# Mutations in a minibinder against a streptococcal YokE-like PH domain-containing protein

Target, a YokE-like PH domain-containing protein from Streptococcus (possibly a single domain of it): MFLKLEEVHDFLKENSLYDDHTHVIWATIRTGGTSNAYFILAFTLDNLVVLDITAMGKIAGIGRIYPAEEILSAELKKKLLFGYQFCFETAEGIHKLHVNKGILGTKWHAEEFQALLNTTAYSYFRFSKE

Starting design, a 93-residue minibinder: QSPLSPAKLIEILRAHYRKHIKDKAPPEHRAAFERLLRELQAAEPQGSEALAEIMARFYEEHGEHYAPQVVEIYSRLLARLQRTVAQERRRQQ

In silico complex, binder last:
């Protein structure tokens, strides 16, 4: 279950989807009832990449690649109870994922999330405090 | 990264027009973007190279009038389209 940051970076590098400004975080989508689907969101200069994650916590593959120029807008908003909702829009529609600030057993997620909140590297996304 | 087809380029630009231009840009900049879309649609049957020429001219004539984020989008789309043209030329040789 404890996917390492290095494993994510190596996967991205093998697929030519890694750069010096890359940050990765865990995200989820509710899949009906009490189930969640788990993903890695990789923010890069050229692309927002969605990695599919198996039930065993391993990288299953590239789910989707969204080139920066295809992203119409993106926003990370704090939710009423806890966590954040990450929303981005493409020509196909609006995509929404849940993101927690920290994840038990995955220290790199909290560090990467904090870096993501502070960076201005991406043309398609910048966190705005309210 | 997929090649950028003429149809996909137009779809992406129409989405950006609706999101950022239609109701937000000064009338003259909106009109220029609308003309760009019409020119691209009319040139679609002629292929990627024709669209690249239209995009490059628009960028040169109007790029400085748009916000930096809009210019970045155009620059990326034009670069993708030019790579598509280069790939098509190599395949024909």

The site on the target was rich in acidic residues. It ran from Pro67 through helical Ala68, Glu69 and Glu70 to Ile71 and the strand residues Leu72 and Ser73. Around this stretch lay Glu89, on a strand, and the loop residues Leu45, Asp46, Ala91, Glu92, Ser123 and Tyr124. The binder met this surface mainly with helices 1 and 4.

None of these binders was made or tested, so all structures and effects on binding are predictions. Each mutant was built from the running best, initially the starting design, and compared with it.

## R76S

Arg76, on binder helix 4, formed a salt bridge with target Asp46, hydrogen-bonded to the Leu45 backbone and lay against Ala68 and Glu69. With serine there, the mutant was predicted to bind more weakly and was dropped. It could not be placed reliably on the target. Serine probably lacked both the reach and the charge to engage Asp46.

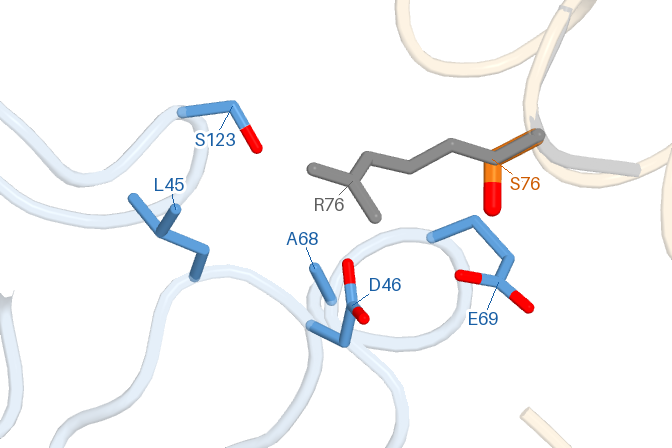
R76S overlaid on the earlier pose, with the old side chain in gray, the new one in orange and target Leu45, Asp46, Ala68 and Glu69 in blue. These views use one predicted model apiece and draw its polar contacts as dashes; only those that persist from model to model count as bonds in the text.

## L77M

Methionine replaced binder Leu77, a helix 4 residue that rested against target Glu69. Predicted affinity was lower, so leucine stayed. The mutant's position on the target was uncertain, but a flexible methionine may have fitted this spot less snugly than branched leucine, although both are hydrophobic.

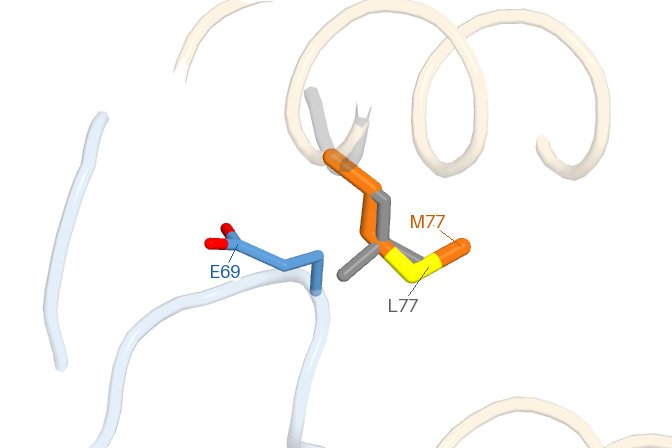
L77M superimposed on the earlier pose, beside target Glu69.

## A15V and R80N

Binder Ala15, on helix 1, touched target Leu72 and Ala91, while Arg80, on helix 4, formed salt bridges with target Glu69 and Glu70. Changing them to valine and asparagine gave a mutant that scored below the running best. No dependable model of the complex emerged. Crowding by valine, the loss of arginine's charge, or both could have been responsible.

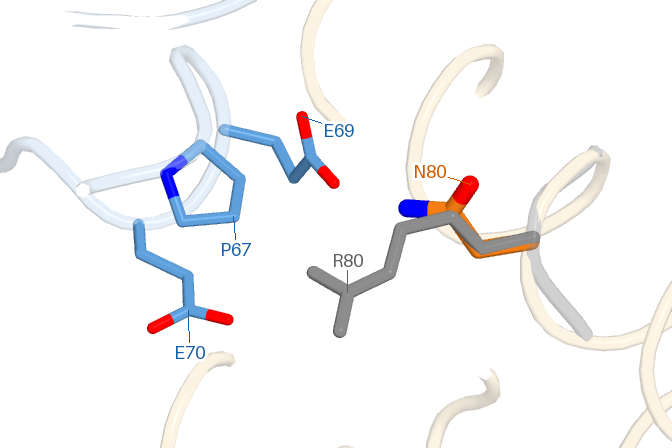
R80N laid onto the earlier pose, with target Pro67, Glu69 and Glu70.

## E11W and E72D

Glu11, on binder helix 1, lay against target Ala91 and near the like charge of Glu92. Binder Glu72, on helix 4, only grazed target Ser123. The mutant carrying tryptophan and aspartate at these positions had lower predicted affinity and no well-defined binding mode. Tryptophan may have been too bulky or aspartate too short, but their effects could not be separated.

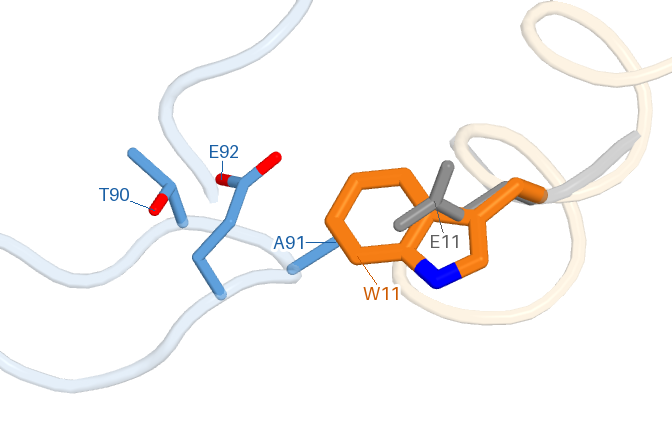
E11W overlaid on the earlier pose, near target Thr90, Ala91 and Glu92.

## I12R

Ile12, on binder helix 1, sat against target Glu70. Substituting arginine was predicted to weaken binding, and the starting design remained the running best. The mutant's contacts could not be established. Although arginine complements glutamate in charge, this position may have depended more on the close fit of a compact hydrophobic side chain.

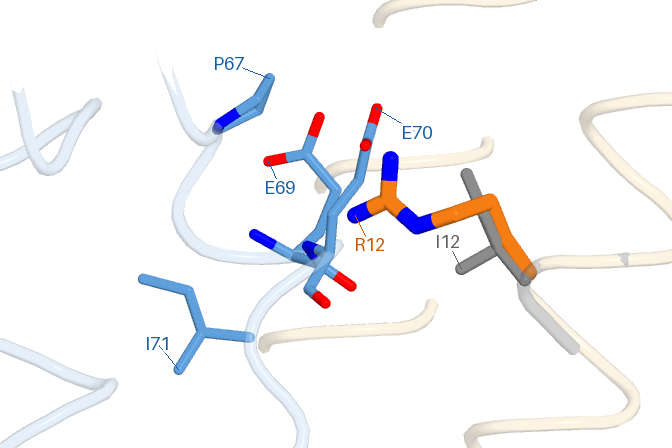
I12R placed on the earlier pose, among target Pro67, Glu69, Glu70 and Ile71.

## Q69K

Binder Gln69, on helix 4, had no consistent contact with the target. The lysine mutant scored above the starting design and became the running best. Lys69 only brushed target Leu72 and Ser123, and binder Arg76 lost its hydrogen bond to the target's Leu45 backbone, so the contacts did not explain the gain. Added positive charge near an acidic surface may have helped.

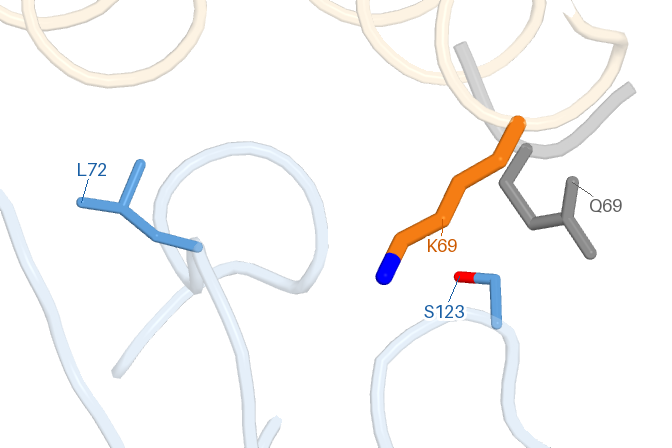
Q69K with target Leu72 and Ser123.

## K69E

Glutamate reversed the charge of binder Lys69, which lightly touched target Leu72 and Ser123. This mutant was predicted to bind much more weakly than the running best. It had no reliable placement on the target. Repulsion from the acidic site was a plausible cause, consistent with lysine's advantage over neutral glutamine.

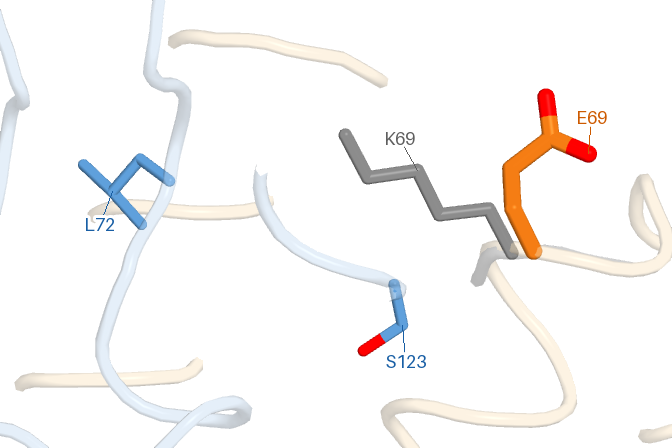
K69E superimposed on the earlier pose, near target Leu72 and Ser123.

## H20Y

His20, on binder helix 1, hydrogen-bonded to the backbone of target Leu72. Tyrosine left predicted affinity about the same and was not kept. Tyr20 preserved the bond and also leaned on Leu72. Elsewhere, binder Glu72 gained a hydrogen bond to target Ser123, and binder Arg76 gained contact with target Ala68. Either polar ring apparently served here, and the extra contacts brought no clear benefit.

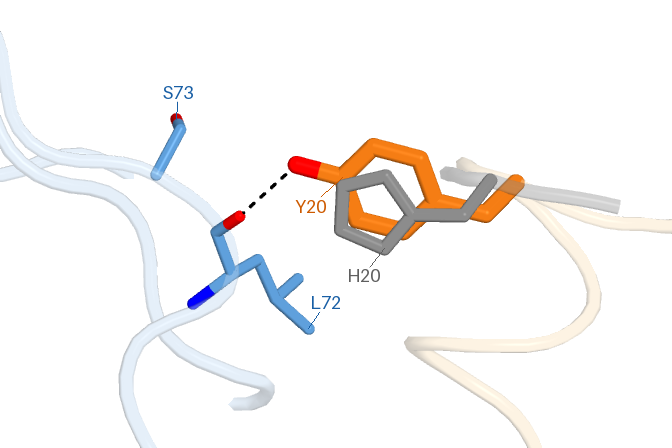
H20Y beside target Leu72 and Ser73.

## R76K and L77F

On binder helix 4, Arg76 paired with target Asp46, and both it and Leu77 touched target Glu69. With lysine at 76 and phenylalanine at 77, the mutant scored far below the running best. Its bound arrangement was unresolved. Keeping the positive charge was not enough in this pair: lysine may have lacked arginine's geometry, or the phenyl ring may have crowded the interface.

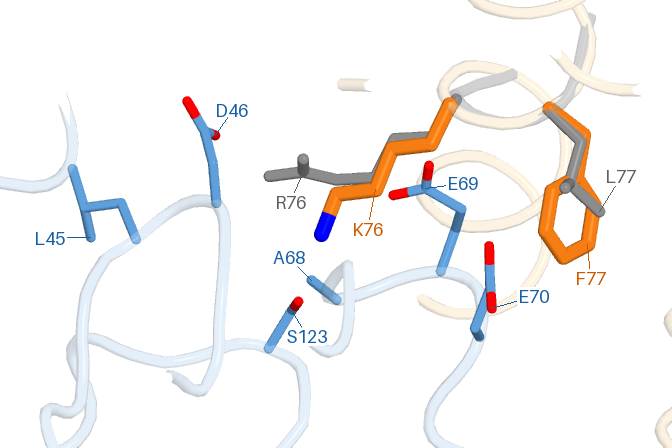
R76K and L77F laid onto the earlier pose, with target Asp46, Ala68, Glu69 and Glu70.

## K69R

Binder Lys69, still in only glancing contact with target Leu72 and Ser123, was changed to arginine. The mutant was predicted to bind much more tightly and became the running best.

Arg69 hydrogen-bonded to the backbones of target Ala68 and Ile71 and to Ser123, and it lay against Ser123 and Tyr124. Binder Glu72 also gained a hydrogen bond to target Ser123. Since the charge was unchanged, the gain probably came from arginine's longer reach and its flat guanidinium group, which can donate hydrogen bonds across a wider span than lysine's amine.

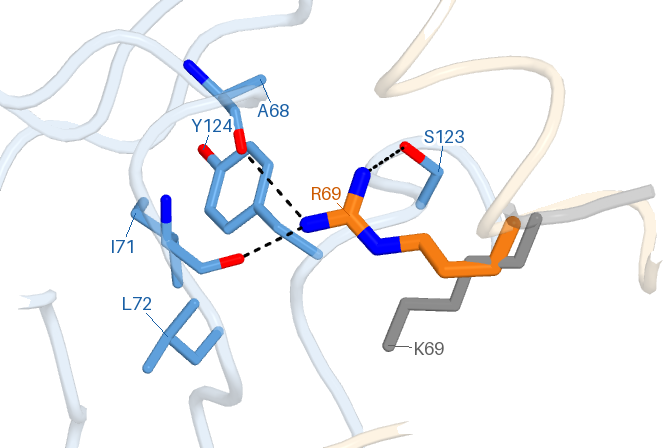
K69R among target Ala68, Ile71, Leu72, Ser123 and Tyr124.

## L77H

Histidine took the place of binder Leu77, which contacted target Glu69. Predicted affinity fell far below that of the running best. No trustworthy complex was obtained. Together with the methionine result, this suggested that the position needed leucine's particular nonpolar shape, which a flat, polar ring would mimic poorly.

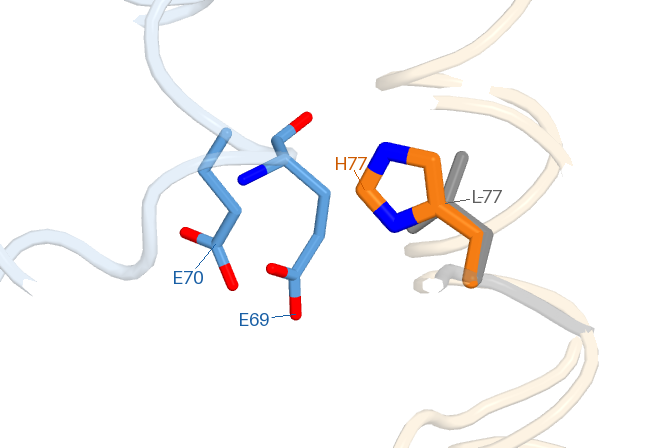
L77H overlaid on the earlier pose, next to target Glu69 and Glu70.

## R80I

Binder Arg80 lay along target Glu69 and formed salt bridges with it and Glu70. An isoleucine mutant scored far below the running best and could not be positioned with confidence. A short hydrocarbon side chain cannot form salt bridges, so it probably left these neighboring carboxylates without their main partner.

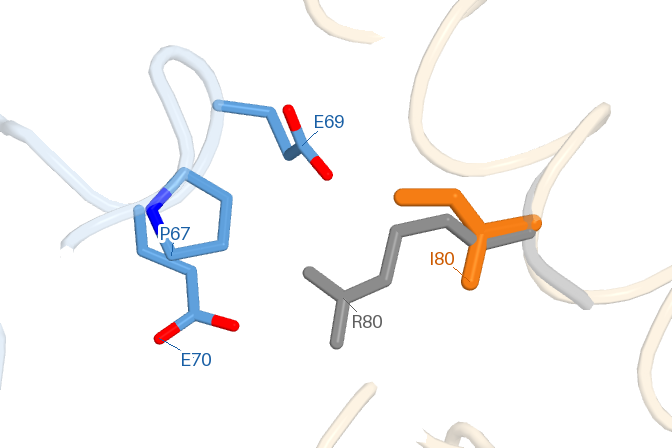
R80I placed on the earlier pose, with target Pro67, Glu69 and Glu70.

## R69Y

Binder Arg69 hydrogen-bonded to target Ala68, Ile71 and Ser123 and touched Tyr124. With tyrosine in its place, the design was predicted to bind much more weakly, so arginine stayed. Tyr69 made no persistent contact with the target. A rigid, neutral ring apparently could not reproduce arginine's hydrogen-bond network, despite its size and hydroxyl group.

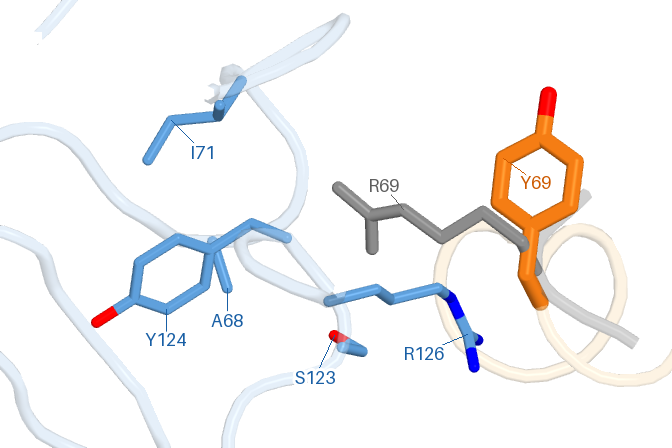
R69Y with target Ala68, Ile71, Ser123, Tyr124 and Arg126.

## R69Q and E72F

This mutant returned binder Arg69, bonded to target Ala68, Ile71 and Ser123, to glutamine. It also put phenylalanine in place of binder Glu72, another hydrogen-bond partner of Ser123. Predicted affinity was much lower, and neither mutation was kept.

Gln69 only skimmed target Ser123, while Phe72 rested against it without a hydrogen bond. Binder Arg76 gained packing against target Asp46 and a bond to its backbone. Losing the Arg69 network was the likely main cost, given R69Y, although E72F was not tried alone.

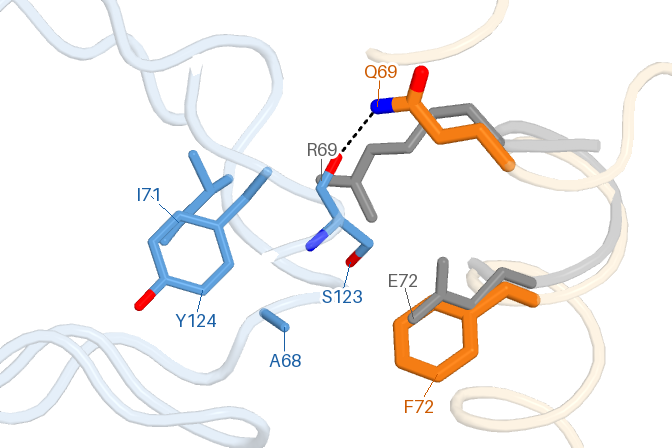
R69Q and E72F near target Ala68, Ile71, Ser123 and Tyr124.

## E11Q and H16L

On binder helix 1, Glu11 touched target Ala91, while His16 hydrogen-bonded to the backbone of target Glu69 and contacted Leu72. Replacing them with glutamine and leucine raised predicted affinity, and both mutations entered the running best.

Gln11 stayed against Ala91, and Leu16 kept the Leu72 contact without the hydrogen bond. Elsewhere, binder Gln1 gained a hydrogen bond to target Glu69, and binder Lys19 settled against target Glu89. Removing a negative charge near target Glu92 may have helped, as may giving Leu72 a hydrophobic partner, but neither mutation could be credited alone.

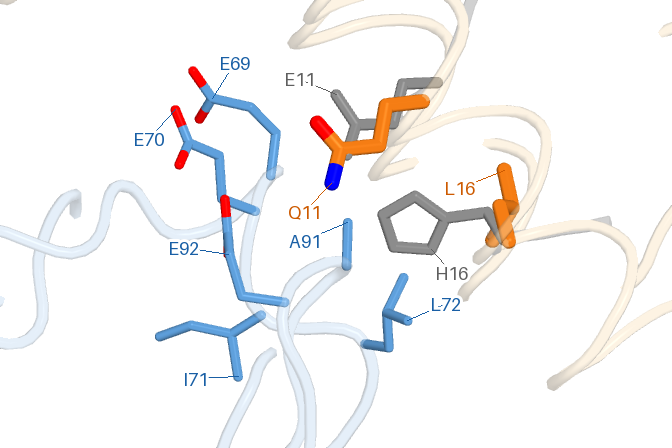
H16L and E11Q with target Glu69, Leu72, Ala91 and Glu92.

## R80Y

Tyrosine replaced binder Arg80, the salt-bridge partner of target Glu69 and Glu70. The mutant scored far below the running best, and its placement was uncertain. Like asparagine and isoleucine before it, tyrosine is uncharged, which pointed to a need for positive charge that neither bulk nor polarity could meet.

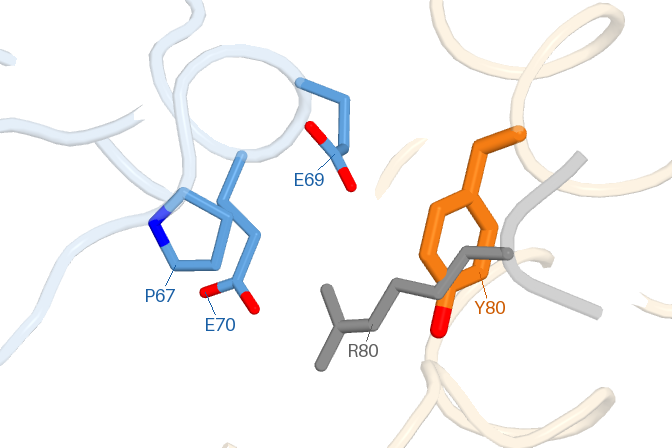
R80Y beside target Pro67, Glu69 and Glu70.

## Q11R

Binder Gln11, resting on target Ala91, was changed to arginine. The mutant scored about level with the running best, so glutamine stayed. Arg11 made only faint contact with Ala91, and binder Lys8 switched its salt bridge from target Glu92 to Glu70. The added charge found no acidic partner of its own, perhaps explaining the lack of benefit.

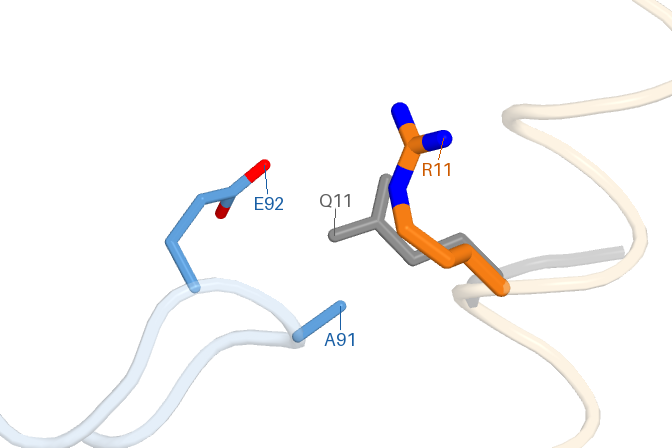
Q11R near target Ala91 and Glu92.

## H20V

Valine replaced binder His20, which hydrogen-bonded to the target's Leu72 backbone. The mutant was predicted to bind more weakly and was set aside. Val20 had no lasting contact with the target. Since tyrosine had been tolerated, the position seemed to need a side chain long and polar enough to bond to that backbone.

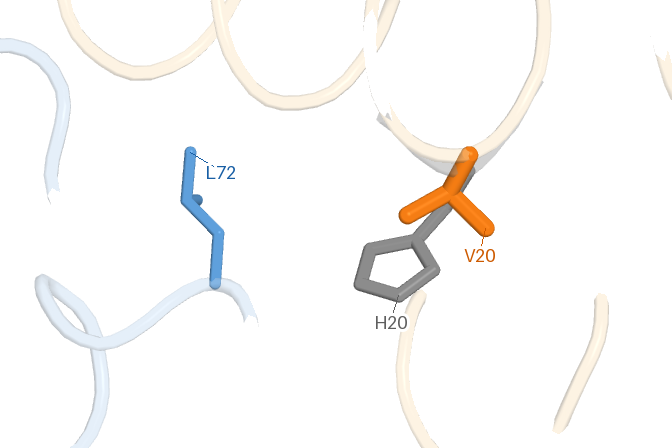
H20V with target Leu72.

## K19R

Lys19, on binder helix 1, lay against target Leu72 and Glu89 and formed a salt bridge with the latter. Predicted affinity was essentially unchanged with arginine, and lysine was retained. Arg19 kept the salt bridge and the Leu72 contact, trading the packing against Glu89 for a hydrogen bond to target Ser73. Either long, basic side chain appeared sufficient.

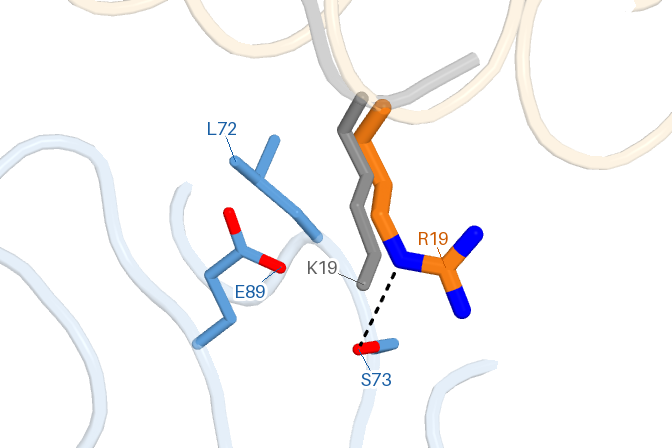
K19R among target Leu72, Ser73 and Glu89.

## The final design: E11Q, H16L and Q69R

The best design overall carried E11Q, H16L and Q69R, the last reached by way of lysine. It scored far above the starting design, and its interface was predicted with confidence.

Final sequence: QSPLSPAKLIQILRALYRKHIKDKAPPEHRAAFERLLRELQAAEPQGSEALAEIMARFYEEHGEHYAPRVVEIYSRLLARLQRTVAQERRRQQ

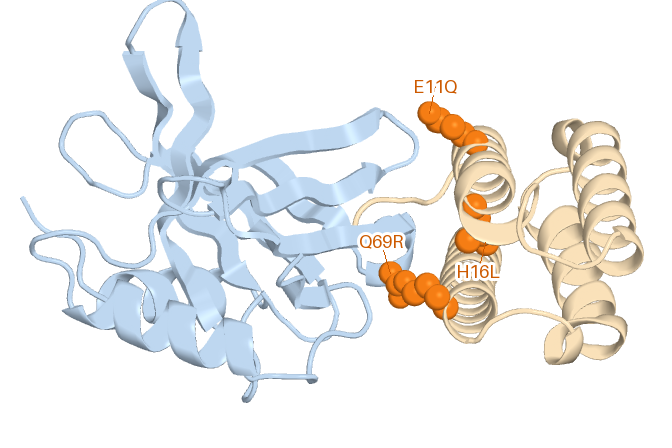
The whole final complex, with the target in pale blue, the binder in pale orange and the side chains that differ from the start as orange spheres.

## What this target wants from a binder

The predictions favored well-placed arginines along binder helix 4. Arg69 gave the largest gain, bonding to the backbones of target Ala68 and Ile71 and to Ser123, which binder Glu72 also engaged. Binder Arg76 paired with target Asp46, and binder Arg80 with target Glu69 and Glu70. At binder position 77, leucine fared better than every alternative tried.

On binder helix 1, the favored design had nonpolar Ile12, Ala15 and Leu16 against target Glu70, Ala91 and Leu72, respectively, along with neutral Gln11. The evidence for Gln11 and Leu16 came only as a pair. Binder position 19 accepted lysine or arginine opposite target Glu89, and position 20 accepted histidine or tyrosine as a partner for the target's Leu72 backbone.

The predictions argued against replacing the arginines at binder positions 69, 76 and 80, placing an acid at 69, or putting a short nonpolar residue at 20. They also gave no support to adding positive charge indiscriminately, since arginine made little difference at 11 and lowered predicted affinity at 12. Even on this acidic site, charge seemed most useful where the side chain could reach specific partners.